Client: The target is a Fido domain-containing protein from Meiothermus hypogaeus. Its site mixes oily and aromatic side chains with several arginines, so a binder must cover nonpolar surface while accommodating charge.

The target: MALPSASFFYRYKGHRYPTGKLVEVLHRNALVRYGGLEGVRDKSALESALYAPISTAGGEDAYPTFFSKVAALGFRLVRNHAFHDANKRTAWLVVETTLHANNYYISRPAIEIEDIMVMMAAGYLSIEGFRVFLLIACNQDYTDKHL

The starting minibinder: MSFRDLLDDDDVSDADKLVEAIDLLFEARKEHADDPDKRDEVNRFFRDFLDALDKGNIEEALDIVRDLLDDI

The two are predicted to dock like this:
């Protein structure tokens, strides 16, 4: 899918997702608060994460639901280590912004969110586990297989 | 420098203005998390900000954050 380079979002199957343009702004915001080295360490790793929502396998979406797409986006941003610094913080800002852009709102305290992101970075939380967390955090029915 | 001063400074890039605007939005959500009416209001401003960005209207997006700060 070709995306305009000036756009902050792209649309896919009824939802909107951040482009690299928006993610770069969010990463710079993360650095303002916490310091660290600017810039993208691995552009391919970043693009792989950003395109997770539209990823397909065998002609079907690899992540079939909205929350699975957002979970995959956040997971890859954390695990791919695309930035020099602030990978966990940027991943969360991207996830939260994407949820807000689709009218879902996080209602969990910051300490729980930090713990979840640390667990995911360390390899103790799967994409599906993160999807369930996001559903709970947005006050959605986490047993709904269509979310 | 205040956000209003930043907006009026033609030497500050749109990207730098957006970084500060986003910071203020997240701070407002944190500050008002325990007040349902204020939380819902901040969430509406955040959504409107993202809608303006989606349309490519950076000036509108920045104005929305300025309006939020005047309300809180």
């Amino acid at each position: 899918m070709a995306l305009p380079s000036a756009s902050f979002f792209y649309r896919y199957k009824g939802h909107r997702y951040p482009t690299g343009k928006l993610v770069e702004v969010l990463h710079r915001n993360a650095l303002v608060r916490y310091g660290g080295l600017e810039g993208v360490r691995d552009k391919s790793a970043l693009e792989s994460a950003l395109y997770a929502p539209i990823s397909t396998a065998g002609g079907e979406d690899a992540y079939p639901t909205f929350f699975s797409k957002v979970a995959a986006l956040g997971f890859r941003l954390v695990r791919n280590h695309a930035f020099h610094d602030a990978n966990k913080r940027t991943a969360w800002l991207v996830v939260e912004t994407t949820l807000h852009a689709n009218n879902y709102y996080i209602s969990r305290p910051a300490i729980e969110i930090e713990d979840i992101m640390v667990m995911m970075a360390a390899g103790y939380l799967s994409i599906e586990g993160f999807r369930v967390f996001l559903l709970i955090a947005c006050n959605q029915d986490y047993t709904d297989k269509h979310l | 420098m205040s956000f209003r001063d930043l907006l009026d400074d033609d030497d500050v890039s749109d990207a730098d203005k957006l970084v500060e605007a986003i910071d203020l939005l997240f701070e407002a959500r944190k500050e008002h998390a325990d007040d349902p009416d204020k939380r819902d209001e901040v969430n509406r401003f955040f959504r409107d900000f993202l809608d303006a960005l989606d349309k490519g209207n950076i000036e509108e997006a920045l104005d929305i954050v300025r309006d939020l700060l005047d309300d809180i």

Consultant: Every structure and binding outcome here is computed rather than measured. Each mutant carries substitutions in the binder and is compared with the reference, the best design so far.

Client: Take tryptophan in place of Leu18, leucine in place of Ile22, glutamine in place of Arg29 and isoleucine in place of Asn43.

Consultant: Leu18 touches target Phe8, Ile22 target Val25 and Leu26, and Asn43 target Tyr105. Arg29 engages target Glu96, His100 and the Ile106 backbone. Predicted affinity falls sharply, and no reliable complex emerges. Crowding or the lost Glu96 salt bridge could be responsible.

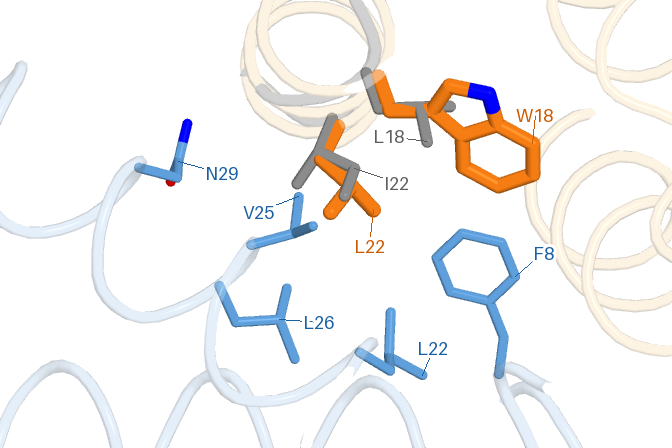
Leu22 and Trp18 overlaid on the reference pose near target Phe8, Val25 and Leu26, with old side chains gray, new ones orange and target residues blue. These views use one predicted model apiece and draw its polar contacts as dashes; the text goes by what most predictions agree on, which may be fewer bonds.

Client: What about glutamine in place of Asp23 and asparagine in place of Leu50?

Consultant: Asp23 pairs with target Arg33, while Leu50 nestles among target Phe9, Thr97, His100 and Ala101. Computed binding goes far down, with no dependable placement. Burying a polar amide may be costly, as may losing the charge pair.

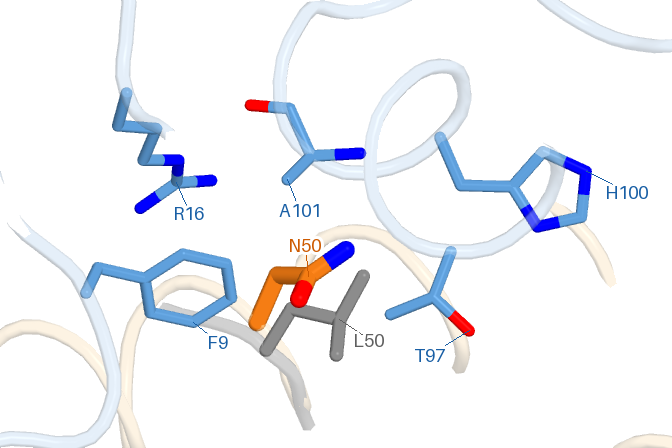
Asn50 overlaid on the reference pose near target Phe9, Thr97 and Ala101.

Client: And tyrosine in place of Phe26?

Consultant: Phe26, on the binder's second helix, rests against target Leu93 and Glu96. Predicted affinity increases. Tyrosine keeps those contacts, adds target His100, and hydrogen bonds to the side chain and backbone of target Thr97. Its hydroxyl apparently finds polar partners without sacrificing ring packing. This becomes the reference.

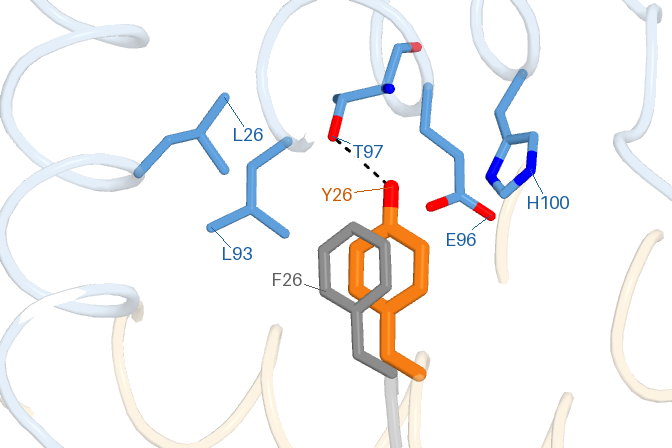
Tyrosine in place of Phe26, with target Leu93, Glu96, Thr97 and His100.

Client: How about serine in place of Phe46 and phenylalanine in place of Asp54?

Consultant: Both are on the third helix. Phe46 meets target His100, and Asp54 touches target Phe9 while forming salt bridges with target Arg11 and Arg16. The mutant badly underperforms in silico, its position unresolved. It gives up both an aromatic contact and a charge, and either could matter.

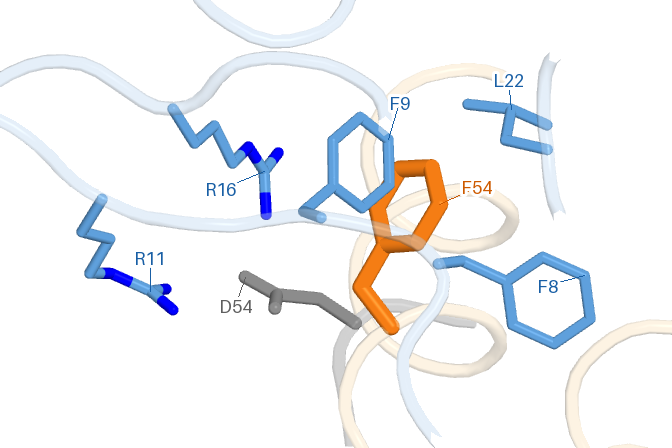
Phe54 overlaid on the reference pose near target Phe9, Arg11 and Arg16.

Client: What does glutamine in place of Asp23 do alone?

Consultant: In this reference, Asp23 only grazes target Asn29 and Arg33. Predicted affinity decreases steeply, and no trustworthy pose remains. Such light contact hardly explains that, though the starting design's salt bridge to Arg33 suggests the negative charge matters.

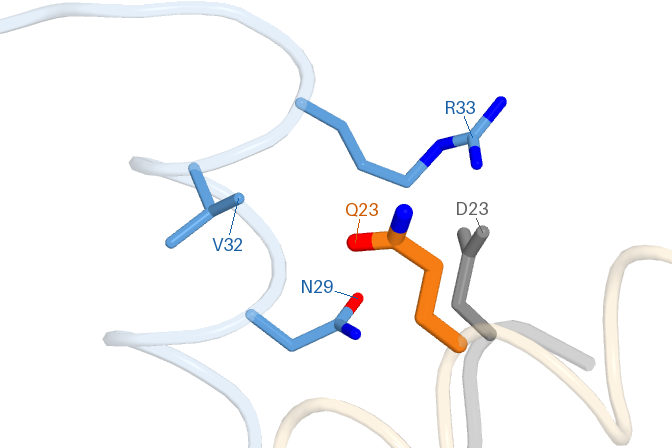
Glutamine in place of Asp23, with target Asn29 and Arg33.

Client: Consider methionine in place of Leu50 and tyrosine in place of Leu53.

Consultant: Leu50 sits between target Phe9 and the helix bearing target Thr97, and Leu53 leans on target Phe8. This mutant is much less likely to bind, by the model, and lacks a settled pose. Both replacements are fairly hydrophobic, so shape may be the difficulty.

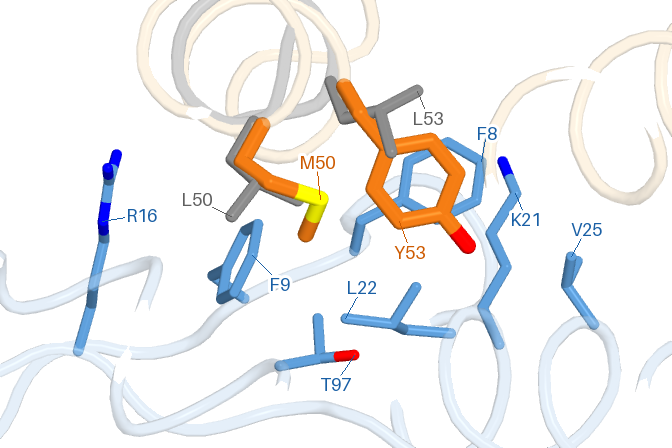
Met50 and Tyr53 overlaid on the reference pose near target Phe8, Phe9 and Thr97.

Client: And methionine in place of Tyr26, aspartate in place of both Asn43 and Leu50, and glutamate in place of Leu53?

Consultant: Tyr26 hydrogen bonds to target Thr97, Asn43 meets target Tyr105, and the leucines cover target Phe9 and Phe8. Computed binding drops heavily, leaving no credible arrangement. Acids facing nonpolar surface and the missing hydroxyl are plausible causes.

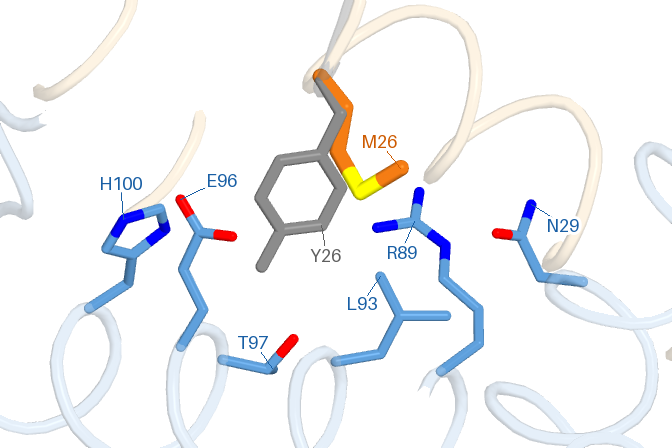
Met26 overlaid on the reference pose near target Leu93, Thr97 and His100.

Client: What of histidine in place of Ala15, valine in place of Ile22, serine in place of Arg47 and aspartate in place of Asn57?

Consultant: Ala15 skims target Arg28, Ile22 contacts target Leu26, and Arg47 brushes target Arg16, Asn103 and Tyr105. Asn57 has no lasting partner. Predicted affinity falls a long way. His15 presses against target Glu24, Val25 and Arg28, Val22 retains its contact, Ser47 stays marginal and Asp57 remains free. The histidine might crowd its neighbours, but the contacts give no clear explanation.

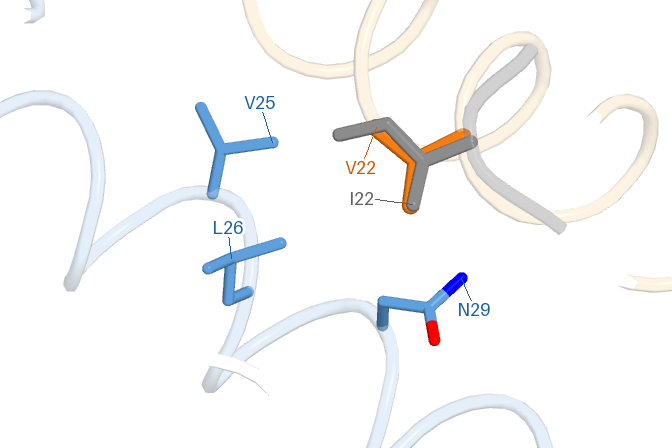
Valine in place of Ile22, with target Val25, Leu26 and Asn29.

Client: Suppose we have lysine in place of Leu53 and asparagine in place of Asp54.

Consultant: Leu53 covers target Phe8, and Asp54 pairs with target Arg11 and Arg16. The mutant greatly underperforms in silico and cannot be placed reliably. Adding a positive charge and removing a negative one probably suits this arginine-rich patch poorly.

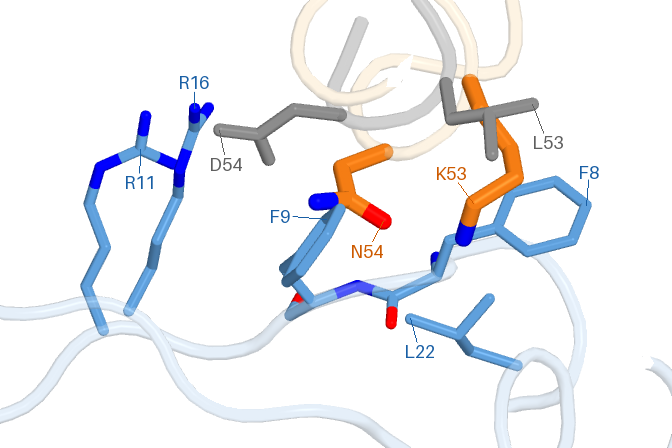
Lys53 and Asn54 overlaid on the reference pose near target Phe8, Arg11 and Arg16.

Client: How about alanine in place of Glu41 and asparagine in place of Gly56?

Consultant: Neither Glu41, on the third helix, nor Gly56, in the following loop, consistently touches the target. Computed binding goes up. Asn56 hydrogen bonds to target Lys21, while Ala41 remains unengaged. The new bond may help, but so may alanine's preference for helices. Both substitutions enter the reference.

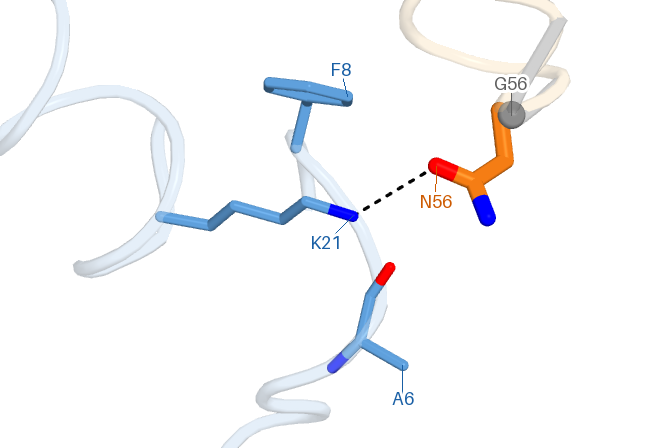
Asparagine in place of Gly56, with target Ala6, Phe8 and Lys21.

Client: Take lysine in place of Glu27, leucine in place of Arg39, serine in place of Arg47 and glutamate in place of Asp54.

Consultant: Glu27 pairs with target Arg33, and Asp54 with target Arg11 and Arg16. Arg47 makes only glancing contacts, and Arg39 none that persist. Predicted affinity rises, and all four join the reference. Glu54 keeps both salt bridges and the contact with target Phe9, Leu39 and Ser47 add no contacts, and Lys27 puts a like charge beside target Arg33. Glutamate's longer reach might outweigh that repulsion, but no single substitution can take the credit.

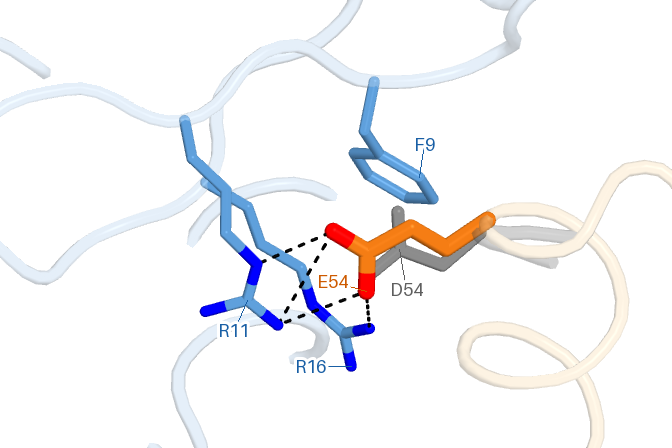
Glutamate in place of Asp54, with target Phe9, Arg11 and Arg16.

Client: And aspartate in place of Ala15, tryptophan in place of Asp16, glutamine in place of Val19 and lysine in place of Tyr26?

Consultant: Ala15 grazes target Val25 and Arg28, Asp16 pairs with that arginine, and Val19 lies against both and target Asn29. Tyr26 holds target Thr97 and its neighbours. Predicted affinity decreases greatly. Asp15 takes over the salt bridge, Trp16 finds no partner, Gln19 and Lys26 hydrogen bond to target Asn29, and binder Asn56 reaches the backbone of target Ala6. These bonds may not repay the loss of the tyrosine's contacts and of binder Ile22's packing against target Leu26.

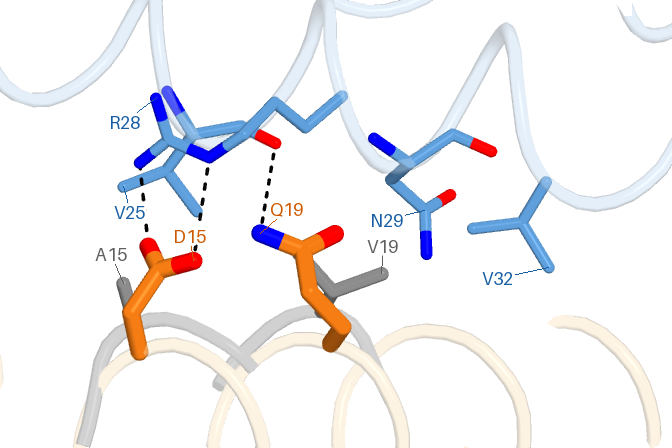
Gln19 and Asp15 in the mutant, with target Val25, Arg28 and Asn29.

Client: What about tyrosine in place of both Lys27 and Glu54, threonine in place of Arg29 and glutamine in place of Asp51?

Consultant: Lys27 sits near target Arg33. Arg29 pairs with target Glu96, Asp51 with target Arg16, and Glu54 with target Arg11 and Arg16. By the model, this mutant is far less likely to bind, and its pose is uncertain. Removing those salt bridges together is the likely reason.

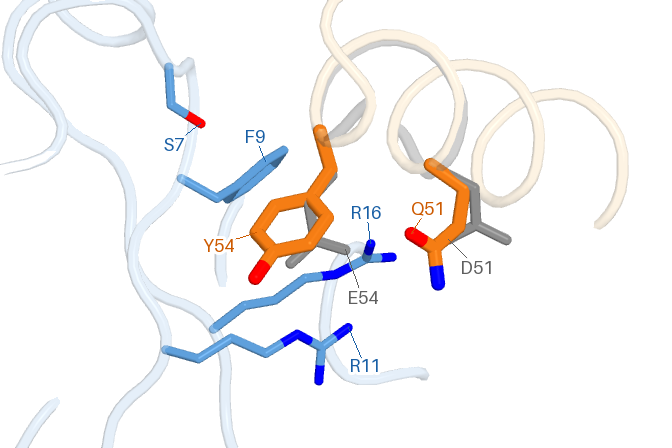
Tyr54 and Gln51 overlaid on the reference pose near target Phe9, Arg11 and Arg16.

Client: Consider glutamine in place of Asp16 and methionine in place of Leu18.

Consultant: Asp16 forms a salt bridge with target Arg28, and Leu18 touches target Phe8. Computed binding goes down sharply. Gln16 offers the arginine only a hydrogen bond, and Met18 shifts to target Val25, which binder Val19 releases. Binder Ser47 and Asn56 gain hydrogen bonds to target Asn103 and Ala6, seemingly too little to offset the altered charge and packing.

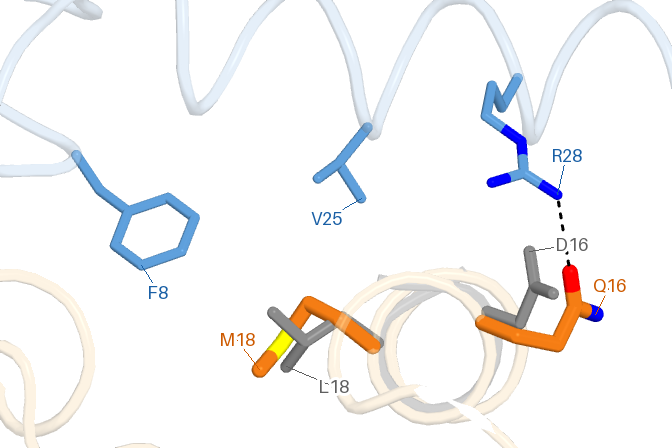
Met18 and Gln16 in the mutant, with target Phe8, Val25 and Arg28.

Client: And glutamate in place of Lys30?

Consultant: Lys30, on the second helix, has no regular target partner. Predicted affinity is about unchanged, so the reference stays. Glu30 finds no partner either, which probably explains why reversing the charge is tolerated.

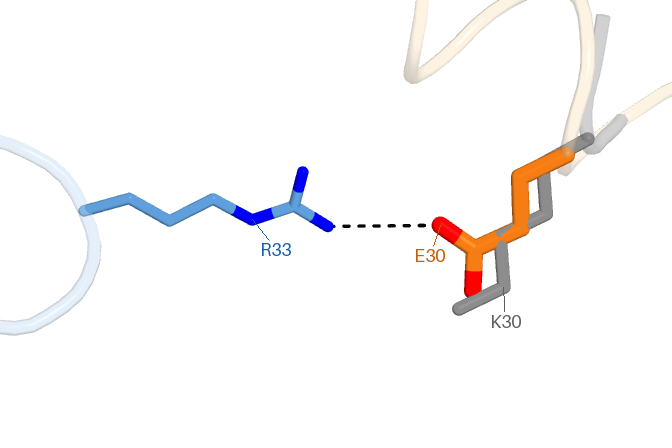
Glutamate in place of Lys30, with target Arg33.

Client: What does valine in place of Ile22 do alone?

Consultant: Ile22 rests on target Leu26. Computed binding holds roughly level, and the reference keeps isoleucine. Valine makes the same contact, so the extra carbon seems dispensable. The earlier loss in the mutant containing Val22 thus probably involves its other substitutions, although the reference differs.

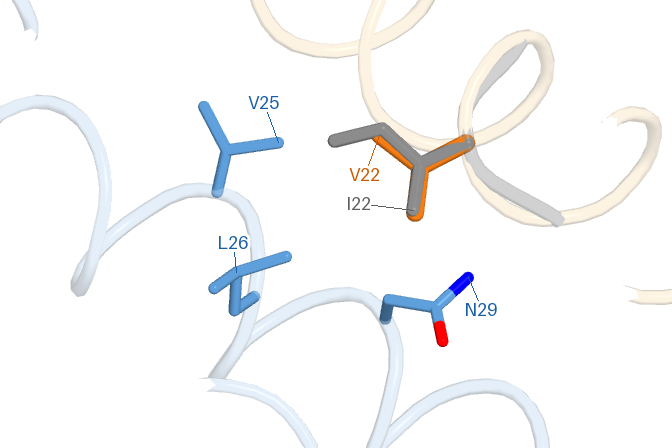
Valine in place of Ile22, beside target Val25 and Leu26.

Client: How about alanine in place of Glu54?

Consultant: Glu54 lies against target Phe9 and bridges target Arg11 and Arg16. Predicted affinity falls steeply. The binder adopts a different pose, with Ala54 against target Glu128. This suggests that the acid helps fix where the binder sits.

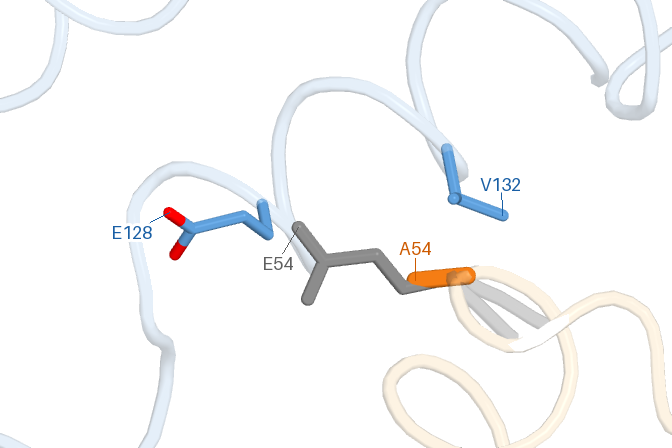
Alanine in place of Glu54 near target Glu128 and Val132, with the old binder overlaid on the new pose.

Client: And tyrosine in place of Glu20 with arginine in place of Asp23?

Consultant: Glu20 has no stable target contact, while Asp23 pairs with target Arg33. The mutant underperforms severely in silico, yielding no convincing complex. Arginine facing arginine probably repels, consistent with the glutamine result, though Tyr20 may contribute.

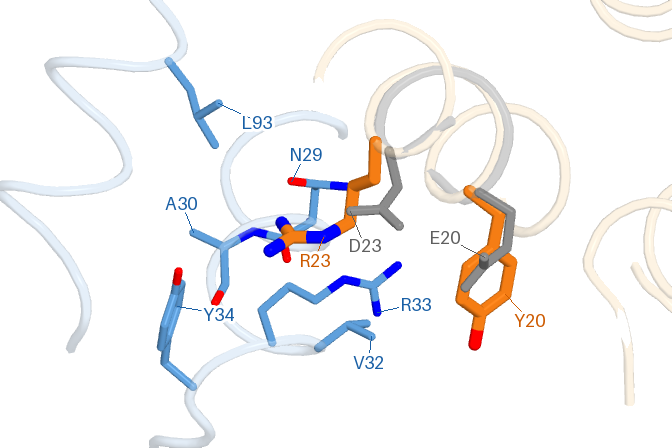
Arg23 and Tyr20 overlaid on the reference pose near target Asn29, Val32 and Arg33.

Client: Which design is best overall?

Consultant: The current reference, whose predicted affinity is far above the start's and whose modelled interface is confident. It carries Tyr26, Lys27, Leu39, Ala41, Ser47, Glu54 and Asn56.

Its sequence: MSFRDLLDDDDVSDADKLVEAIDLLYKARKEHADDPDKLDAVNRFFSDFLDALEKNNIEEALDIVRDLLDDI

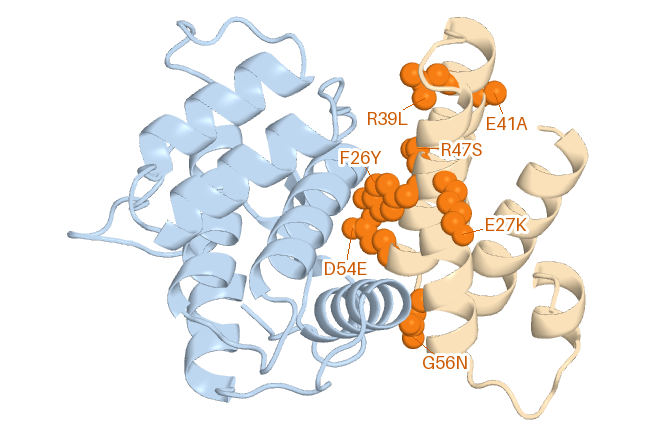
The final complex, with the target pale blue, the binder pale orange and side chains that differ from the start as orange spheres.

Client: So what does this target want from a binder?

Consultant: The predictions favor acids facing its arginines. Single substitutions support this at binder position 54, opposite target Arg11 and Arg16, and at 23, opposite target Arg33. Binder Asp16 and Asp51 fit the pattern, as does the reverse pairing of binder Arg29 with target Glu96, but their evidence comes from combined substitutions. Binder Lys27 shows that a favored design can give up a salt bridge.

They also favor tyrosine at binder position 26, combining ring packing with hydrogen bonds to target Thr97. Around it, the best design keeps nonpolar side chains: Leu18, Leu50, Leu53 and Ile58 over target Phe8 and Phe9, Val19 against target Val25, and Phe46 against target His100. Binder position 22 accepts isoleucine or valine, and an amide at 56 may help. Avoid neutralizing or reversing the acids at 23 and 54, and be wary of polar or bulkier replacements for the leucines. Extra hydrogen bonds need not raise predicted affinity when packing or charge pairing is lost with them.